User: The target is Legionella cytokinin riboside 5'-monophosphate phosphoribohydrolase: MSETTYICVFLGAKEGKSPVYRSNARLLGLELAKQNCTLVYGGARNGLMGVLADAVLDAGGKAIGVMPTSLASELHHDQLTKLHVVESMQDRKALMSELADAFVFFPGGLGTFEELFEVWSAKKIGIHDKPLGFLNINGYYNHLFHFLRTCSEEHFITENQLQQVSIMDNPAELIKHTKEQIQQGVCEAIT
The starting binder is a nanobody, numbered sequentially: QVQLQESGGGLVQAGGSLRLSCAASGRTSDVNSVGWFRQAPGKEREFVATVVTLTGNTVYADFVKGRFTLSRDNAKNMVYLQMNSLKPEDTAVYYCGAIRTYVLNSDEEKYDYWGQGTQVTVSS

The two are predicted to dock like this:
Amino acid sequence: MSETTYICVFLGAKEGKSPVYRSNARLLGLELAKQNCTLVYGGARNGLMGVLADAVLDAGGKAIGVMPTSLASELHHDQLTKLHVVESMQDRKALMSELADAFVFFPGGLGTFEELFEVWSAKKIGIHDKPLGFLNINGYYNHLFHFLRTCSEEHFITENQLQQVSIMDNPAELIKHTKEQIQQGVCEAIT
Amino acid sequence: QVQLQESGGGLVQAGGSLRLSCAASGRTSDVNSVGWFRQAPGKEREFVATVVTLTGNTVYADFVKGRFTLSRDNAKNMVYLQMNSLKPEDTAVYYCGAIRTYVLNSDEEKYDYWGQGTQVTVSS
């Protein structure tokens, strides 16, 4: 228990229609703290981002936000363990990726999709080998995976590329699985 | 709707191997995750292994310890459980289950469909 694991979570700025997204964001925050993980996220105090960060901090965990200068003065969370202010959205994504040991994709909108496909594509081409995990809360991502099956059948996506992501709907189990994947990578790097 | 049929069970000596098959038929578009569970007499059903059929990612129960390997053949709607180094405590009825949702899940309550089970008996 000597070192914390940095988990970058991409998630919606809005709360979504169903209360299940809010309740699972709170559960994810609790599990991050409980399992000795440090949250890395967009740094906002509102919506699901705020729910997640508050849950981590209320449970005694650490939360690191990364925000561009243009958004930080109005939207940032005041109680974060650390806030990185950067010049651009590109710098924001780059720093979040650099800080993270793994990535978790929570339900969200277009910004979340941009972020998840960026880190997935980067893994595909070998830029990093960090774990990728979907939280398929409420079946939110079912239609996406159905379409990814079409992409695979049409030979635009390989089985090896699809194998790079894990899919779970329980925050506790996904964090446990993610930490196990990180430990496997460390062991293989030593040998 | 969805029918799941297990096969490949039987009697084997300790240290032996068996390969179980789970064949899906009917509305196979509802078969997006497949799991194996087992139940010994007087015990609760316990998780063995699961796979998301699209991605091929798997999760195994800790007691497997590299003895079991889960694989799939999506063209045939088949999932296989290769069981090696079998022990008497592996004796159980083995069930395959399927989930409509794309998830790795060890909770039997999340499974939408179940097969009838196949008996595995490991003699010492």
């Amino acid at each position: 228990m000597s070192e914390t694991t940095y988990i970058c979570v991409f998630l919606g700025a809005k709360e979504g229609k169903s209360p299940v997204y809010r309740s699972n964001a709170r559960l994810l925050g609790l599990e991050l703290a409980k399992q000795n993980c440090t949250l890395v996220y967009g740094g906002a105090r509102n919506g699901l981002m705020g729910v997640l960060a508050d849950a981590v901090l209320d449970a005694g965990g650490k939360a690191i936000g990364v925000m561009p200068t243009s958004l930080a003065s109005e939207l940032h969370h005041d109680q974060l363990t650390k806030l990185h202010v950067v010049e651009s959205m590109q710098d924001r994504k780059a720093l979040m990726s650099e800080l993270a040991d793994a990535f978790v994709f929570f339900p969200g909108g277009l910004g979340t999709f941009e972020e998840l496909f960026e880190v997935w594509s980067a893994k595909k081409i070998g830029i990093h080998d960090k774990p990728l995990g979907f939280l398929n809360i409420n079946g939110y991502y079912n239609h996406l995976f159905h379409f990814l099956r079409t992409c695979s059948e049409e030979h635009f996506i390989t089985e090896n590329q699809l194998q790079q992501v894990s899919i779970m709907d329980n925050p506790a189990e996904l964090i446990k699985h993610t930490k196990e994947q990180i430990q496997q990578g460390v062991c293989e790097a030593i040998t | 709707q969805v029918q799941l049929q297990e096969s490949g069970g039987g009697l084997v000596q300790a240290g032996g191997s068996l390969r179980l098959s789970c064949a899906a038929s009917g509305r196979t578009s509802d078969v997006n995750s497949v799991g194996w569970f087992r139940q010994a007499p007087g015990k609760e059903r316990e998780f063995v292994a699961t796979v998301v059929t699209l991605t091929g990612n798997t999760v195994y129960a800790d007691f497997v310890k590299g003895r079991f390997t889960l694989s799939r053949d999506n063209a045939k709607n088949m999932v296989y459980l290769q069981m090696n180094s079998l022990k008497p405590e592996d004796t159980a009825v083995y069930y395959c289950g399927a989930i409509r949702t794309y998830v790795l899940n060890s909770d039997e309550e999340k499974y939408d469909y179940w097969g009838q089970g196949t008996q595995v008996t490991v003699s010492s």
Where do they meet?

Expert: On the target's helical residues N142, F145, H146, R149 and L162, the strand S166 to M168, and nearby loops. The nanobody's CDR2 and CDR3 make most of the contacts. Residues numbered above 130 are the target's, and the rest are the binder's. All structures and binding effects here are computed, not measured.

User: True or false: Y102L is predicted to make the nanobody a weaker binder.

Expert: True, it is predicted to weaken. In CDR3, Y102 lies against target N142, F145, H146 and I167 and hydrogen-bonds to R149. Leucine keeps only the N142 packing and a backbone bond to N136, probably because it lacks the ring's breadth and hydroxyl. The starting design remains the template.

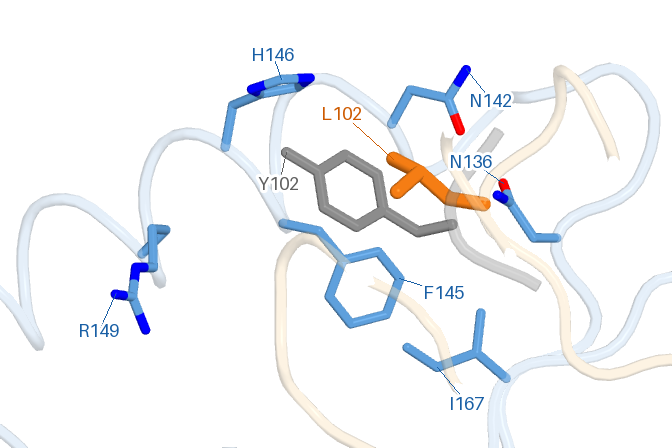
Y102L beside target N142, F145, H146 and R149, with the old side chain gray, the new one orange and target residues blue. Here and below, any dashes link polar atoms that lie close in one sampled model; the text goes by what most predictions agree on, which may be fewer bonds.

User: S106K: good idea or bad idea for binding?

Expert: Good idea; predicted affinity rises. This CDR3 serine has no lasting target contact, whereas lysine reaches E173 to form a salt bridge. That apparently outweighs having the target's positive K176 nearby. This variant becomes the template.

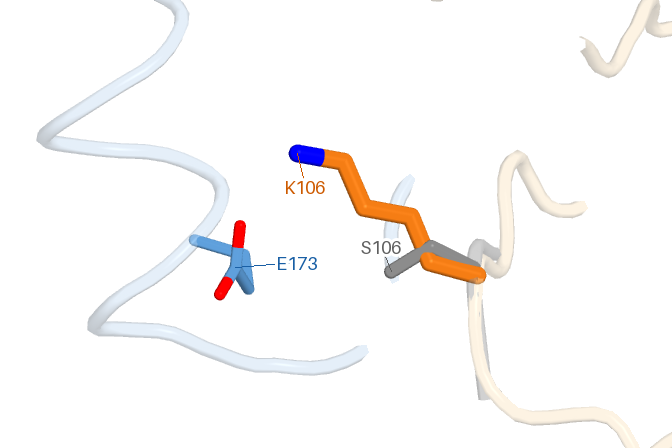
S106K with target E173.

User: Suppose N57Q/Y102R/L104V were introduced. What would happen?

Expert: Predicted binding would weaken sharply. Arginine at 102 leaves the tyrosine's helical site for D169, and V104 loses leucine's backbone bond to I167 and packing on M168. In CDR2, Q57 gains contact with S166 and a bond to the I167 backbone. Losing the ring is a plausible cause, though the substitutions are not separated here. The template stays.

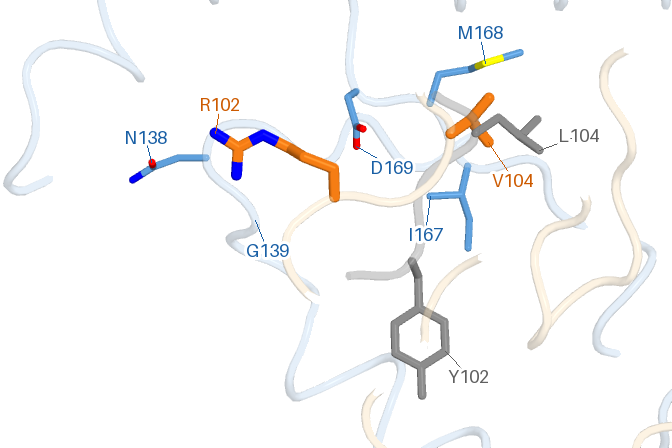
Y102R and L104V near target I167, M168 and D169, with the old binder overlaid on the new pose.

User: Is L104V alone predicted to bind less well than the template?

Expert: Yes, weaker binding is predicted, so it is not adopted. Valine retains the backbone bond to target I167 and the M168 packing, and binder N57 even gains a bond to I167. These contacts don't explain the decline.

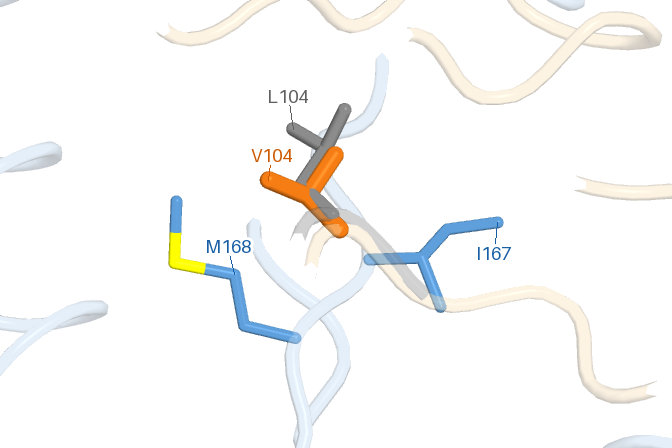
L104V with target I167 and M168.

User: I'm tempted to drop L54Y from the panel. Would I miss a better predicted binder?

Expert: No, drop it; predicted binding falls steeply. L54 in CDR2 nestles against target F145, R149 and L162. Tyrosine keeps only R149, and binder N32 and Y102 both lose their hydrogen bonds to that arginine. The ring seems too bulky for this spot.

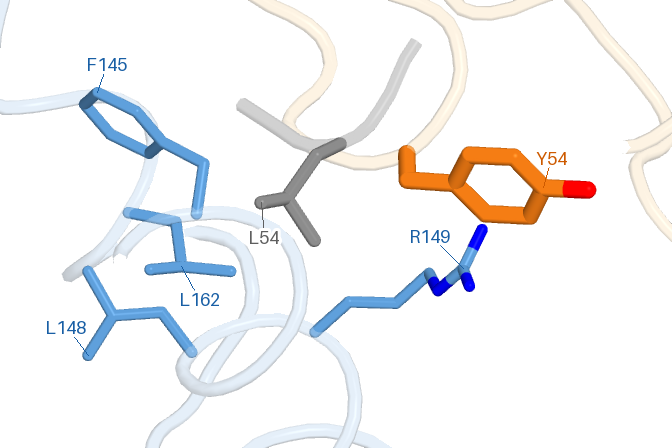
L54Y among target F145, L148, R149 and L162.

User: True or false: S29R/N57T/L104V weakens predicted binding.

Expert: False, the prediction is stronger binding. S29 in CDR1 only grazes target R149. Arginine lies along it despite their like charges, bonds to it through the backbone, and forms a salt bridge with E153. T57 replaces glancing contacts with packing on S166 and M168 and a bond to the I167 backbone. V104 keeps M168 but loses its backbone bond, while binder V52 now meets I167.

All three enter the template. Since L104V fares worse alone, the gain probably comes from the other substitutions or the combination.

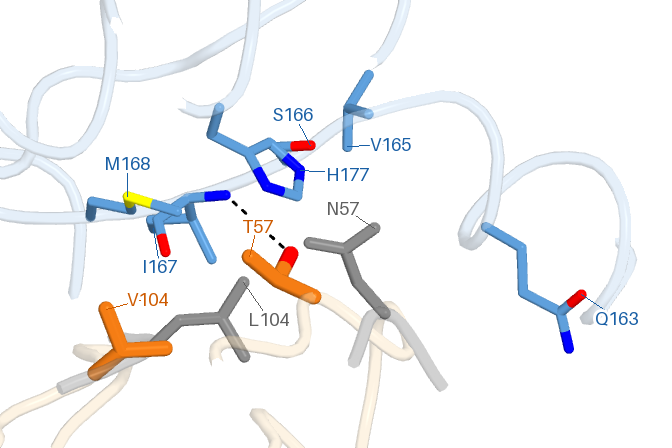
N57T and L104V beside target S166, I167 and M168.

User: Is Y102K a good or bad idea?

Expert: Bad; modelled binding drops, and the template stays. Lysine merely brushes target D169, giving up the tyrosine's packing and its bonds to N136, H146 and R149. A flexible, positive chain seems a poor replacement for a ring beside F145 and R149.

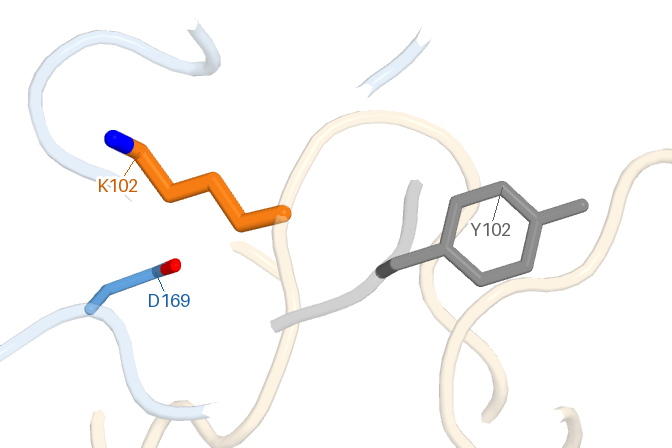
Y102K near target D169, with the old binder overlaid on the new pose.

User: What would happen with V52Y?

Expert: Binding would be expected to fall a long way, so valine stays. Either side chain at this CDR2 position touches target I167, but with tyrosine, binder Y102 loses I167 and its bond to N136, and T101 loses N142. The added bulk may push CDR3 out of place.

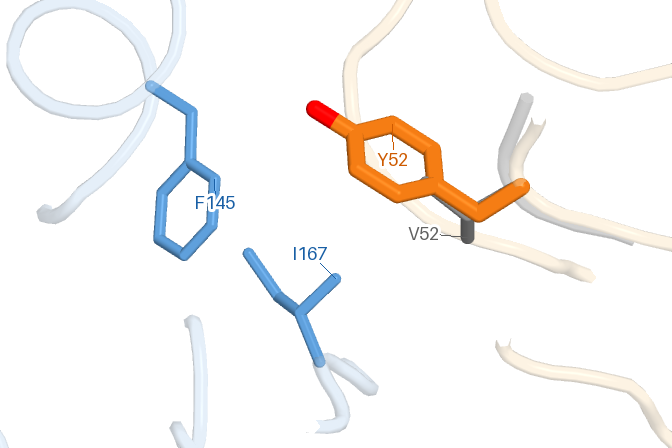
V52Y with target F145 and I167.

User: Is weaker binding predicted for N105R?

Expert: No, better binding is predicted. In the current template, N105 in CDR3 hardly reaches target D169. Arginine, longer and positive, forms a salt bridge with it, which likely outweighs the loss of one between binder D62 and target K176. N105R joins the template.

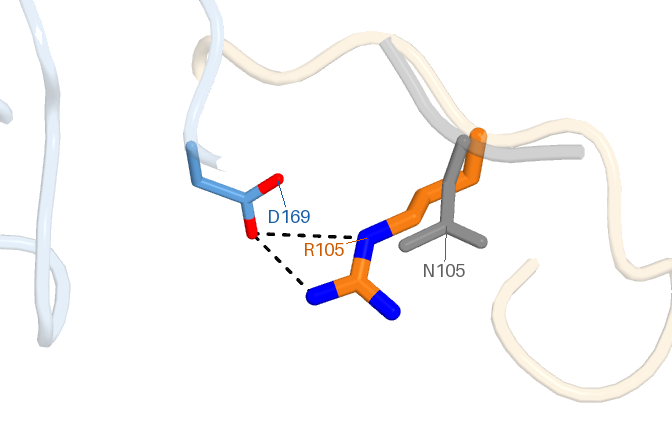
N105R with target D169.

User: If I skip R29S/T57Q/V103N, do I miss a better predicted binder?

Expert: No, it is predicted to bind far worse. S29 gives up the E153 salt bridge and close contact with R149. Q57 keeps the bond to I167 but loses M168, while N103 adds a hydrogen bond to D169, which valine only leans on. Binder Y102 also loses its bonds to N136 and R149. No single substitution can be blamed, and none is kept.

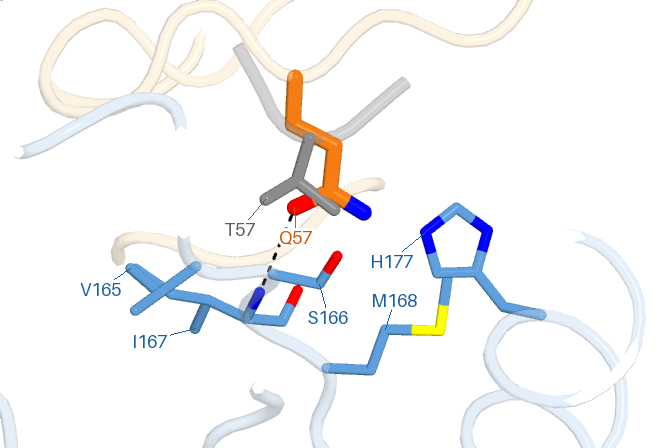
T57Q beside target S166, I167 and M168.

User: True or false: V52L is expected to give a weaker binder.

Expert: True in the prediction, so V52 remains. Leucine still rests on target I167, and the contacts show no clear cause. With tyrosine faring worse still, the position appears to have little spare room.

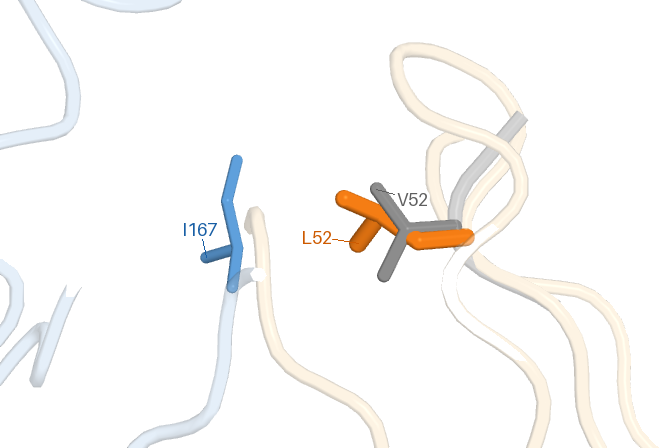
V52L with target I167.

User: And Y102I, good or bad for binding?

Expert: Bad; computed binding declines. Isoleucine retains F145, I167 and the backbone bond to N136, but loses the packing on N142 and H146 and the bonds to H146 and R149. Hydrophobicity alone seems insufficient, so tyrosine stays.

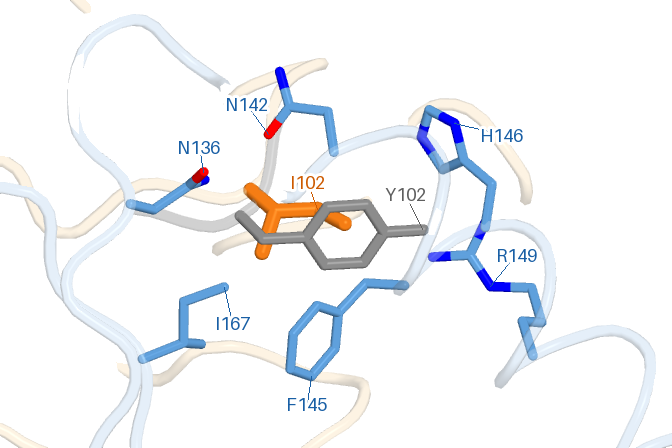
Y102I among target N142, F145, H146, R149 and I167.

User: Suppose R29Q/T58E/T101S were introduced. How would binding respond?

Expert: Little change is predicted, and the template is retained. Q29 keeps the backbone bond to target R149 but loses the packing and the E153 salt bridge. S101 hydrogen-bonds to N142 where threonine packs, and position 58 only skims H177 either way. The salt bridge may be dispensable, or new bonds to N142, including one from Y102's backbone, may compensate.

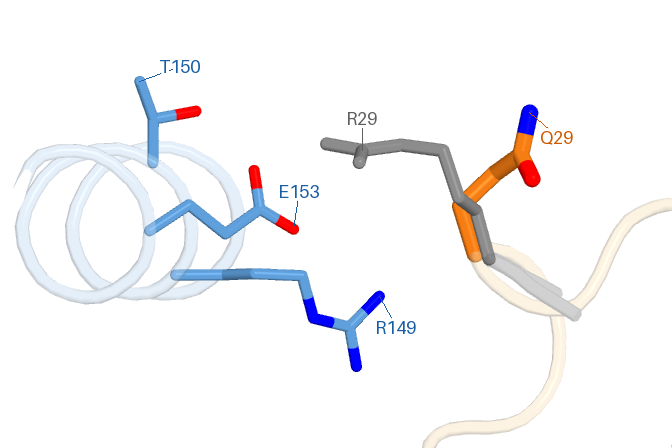
R29Q with target R149, T150 and E153.

User: Would L54V/T101Y/R105Q be predicted to bind less well than the template?

Expert: Yes, weaker binding is predicted, so it is set aside. V54 keeps leucine's partners, and Y101 extends beyond N142 to target N138 and G139. However, Q105 reduces the D169 salt bridge to a hydrogen bond, and binder N32 loses its bond to R149. The lost charge would fit the N105R result, but it is not isolated here.

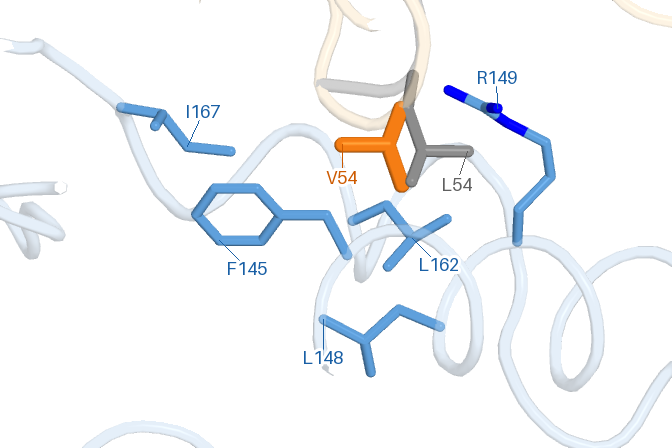
L54V among target F145, R149 and L162.

User: Would leaving out T58S mean missing a better predicted binder?

Expert: No, it is predicted to bind about the same. Both side chains at this CDR2 position scarcely touch target H177, so removing a methyl group probably matters little. The template is unchanged.

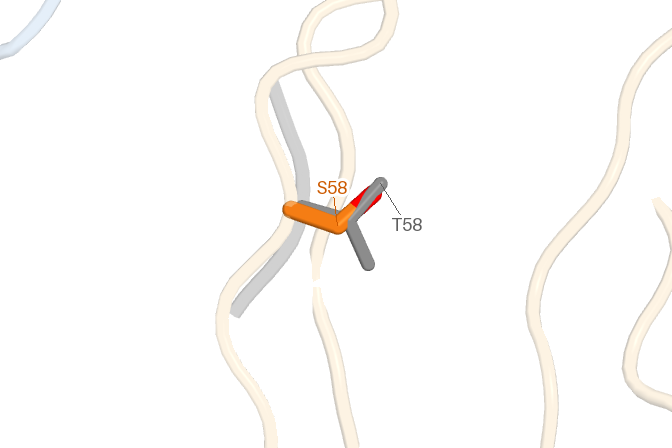
T58S, with no target residue close enough to draw.

User: Which design comes out best?

Expert: The one carrying S29R/N57T/L104V/N105R/S106K: QVQLQESGGGLVQAGGSLRLSCAASGRTRDVNSVGWFRQAPGKEREFVATVVTLTGTTVYADFVKGRFTLSRDNAKNMVYLQMNSLKPEDTAVYYCGAIRTYVVRKDEEKYDYWGQGTQVTVSS
It is predicted to bind far better than the starting design, with a confidently modelled interface.

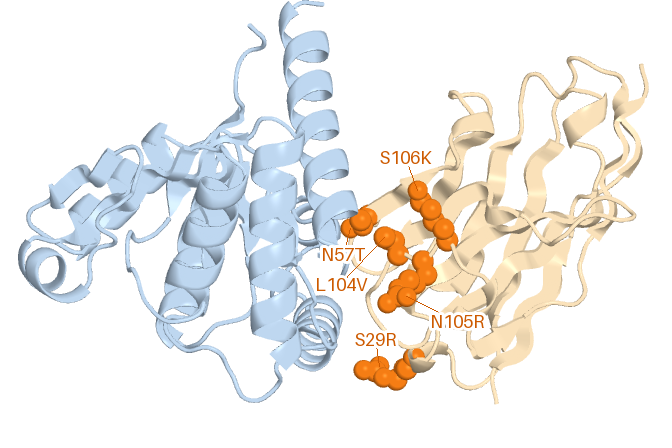
The final complex, with the target pale blue, the binder pale orange and side chains that differ from the start as orange spheres.

User: What does this target want from a binder?

Expert: The predictions favor tyrosine at 102, packing across target N142, F145, H146 and I167 while hydrogen-bonding to H146 and R149. Around it, they favor modest nonpolar side chains: valine at 52 against I167, and leucine at 54 against F145, R149 and L162.

They also favor positive residues at 105 and 106, facing target D169 and E173. Threonine at 57 along the strand and arginine at 29 near E153 are supported only in combination, and position 58 appears tolerant.

The changes to avoid are aliphatic or positive replacements for Y102, anything larger than valine at 52, and tyrosine at 54. An added hydrogen bond is no guarantee of better predicted binding, especially when the binder's existing bonds to target R149 are lost.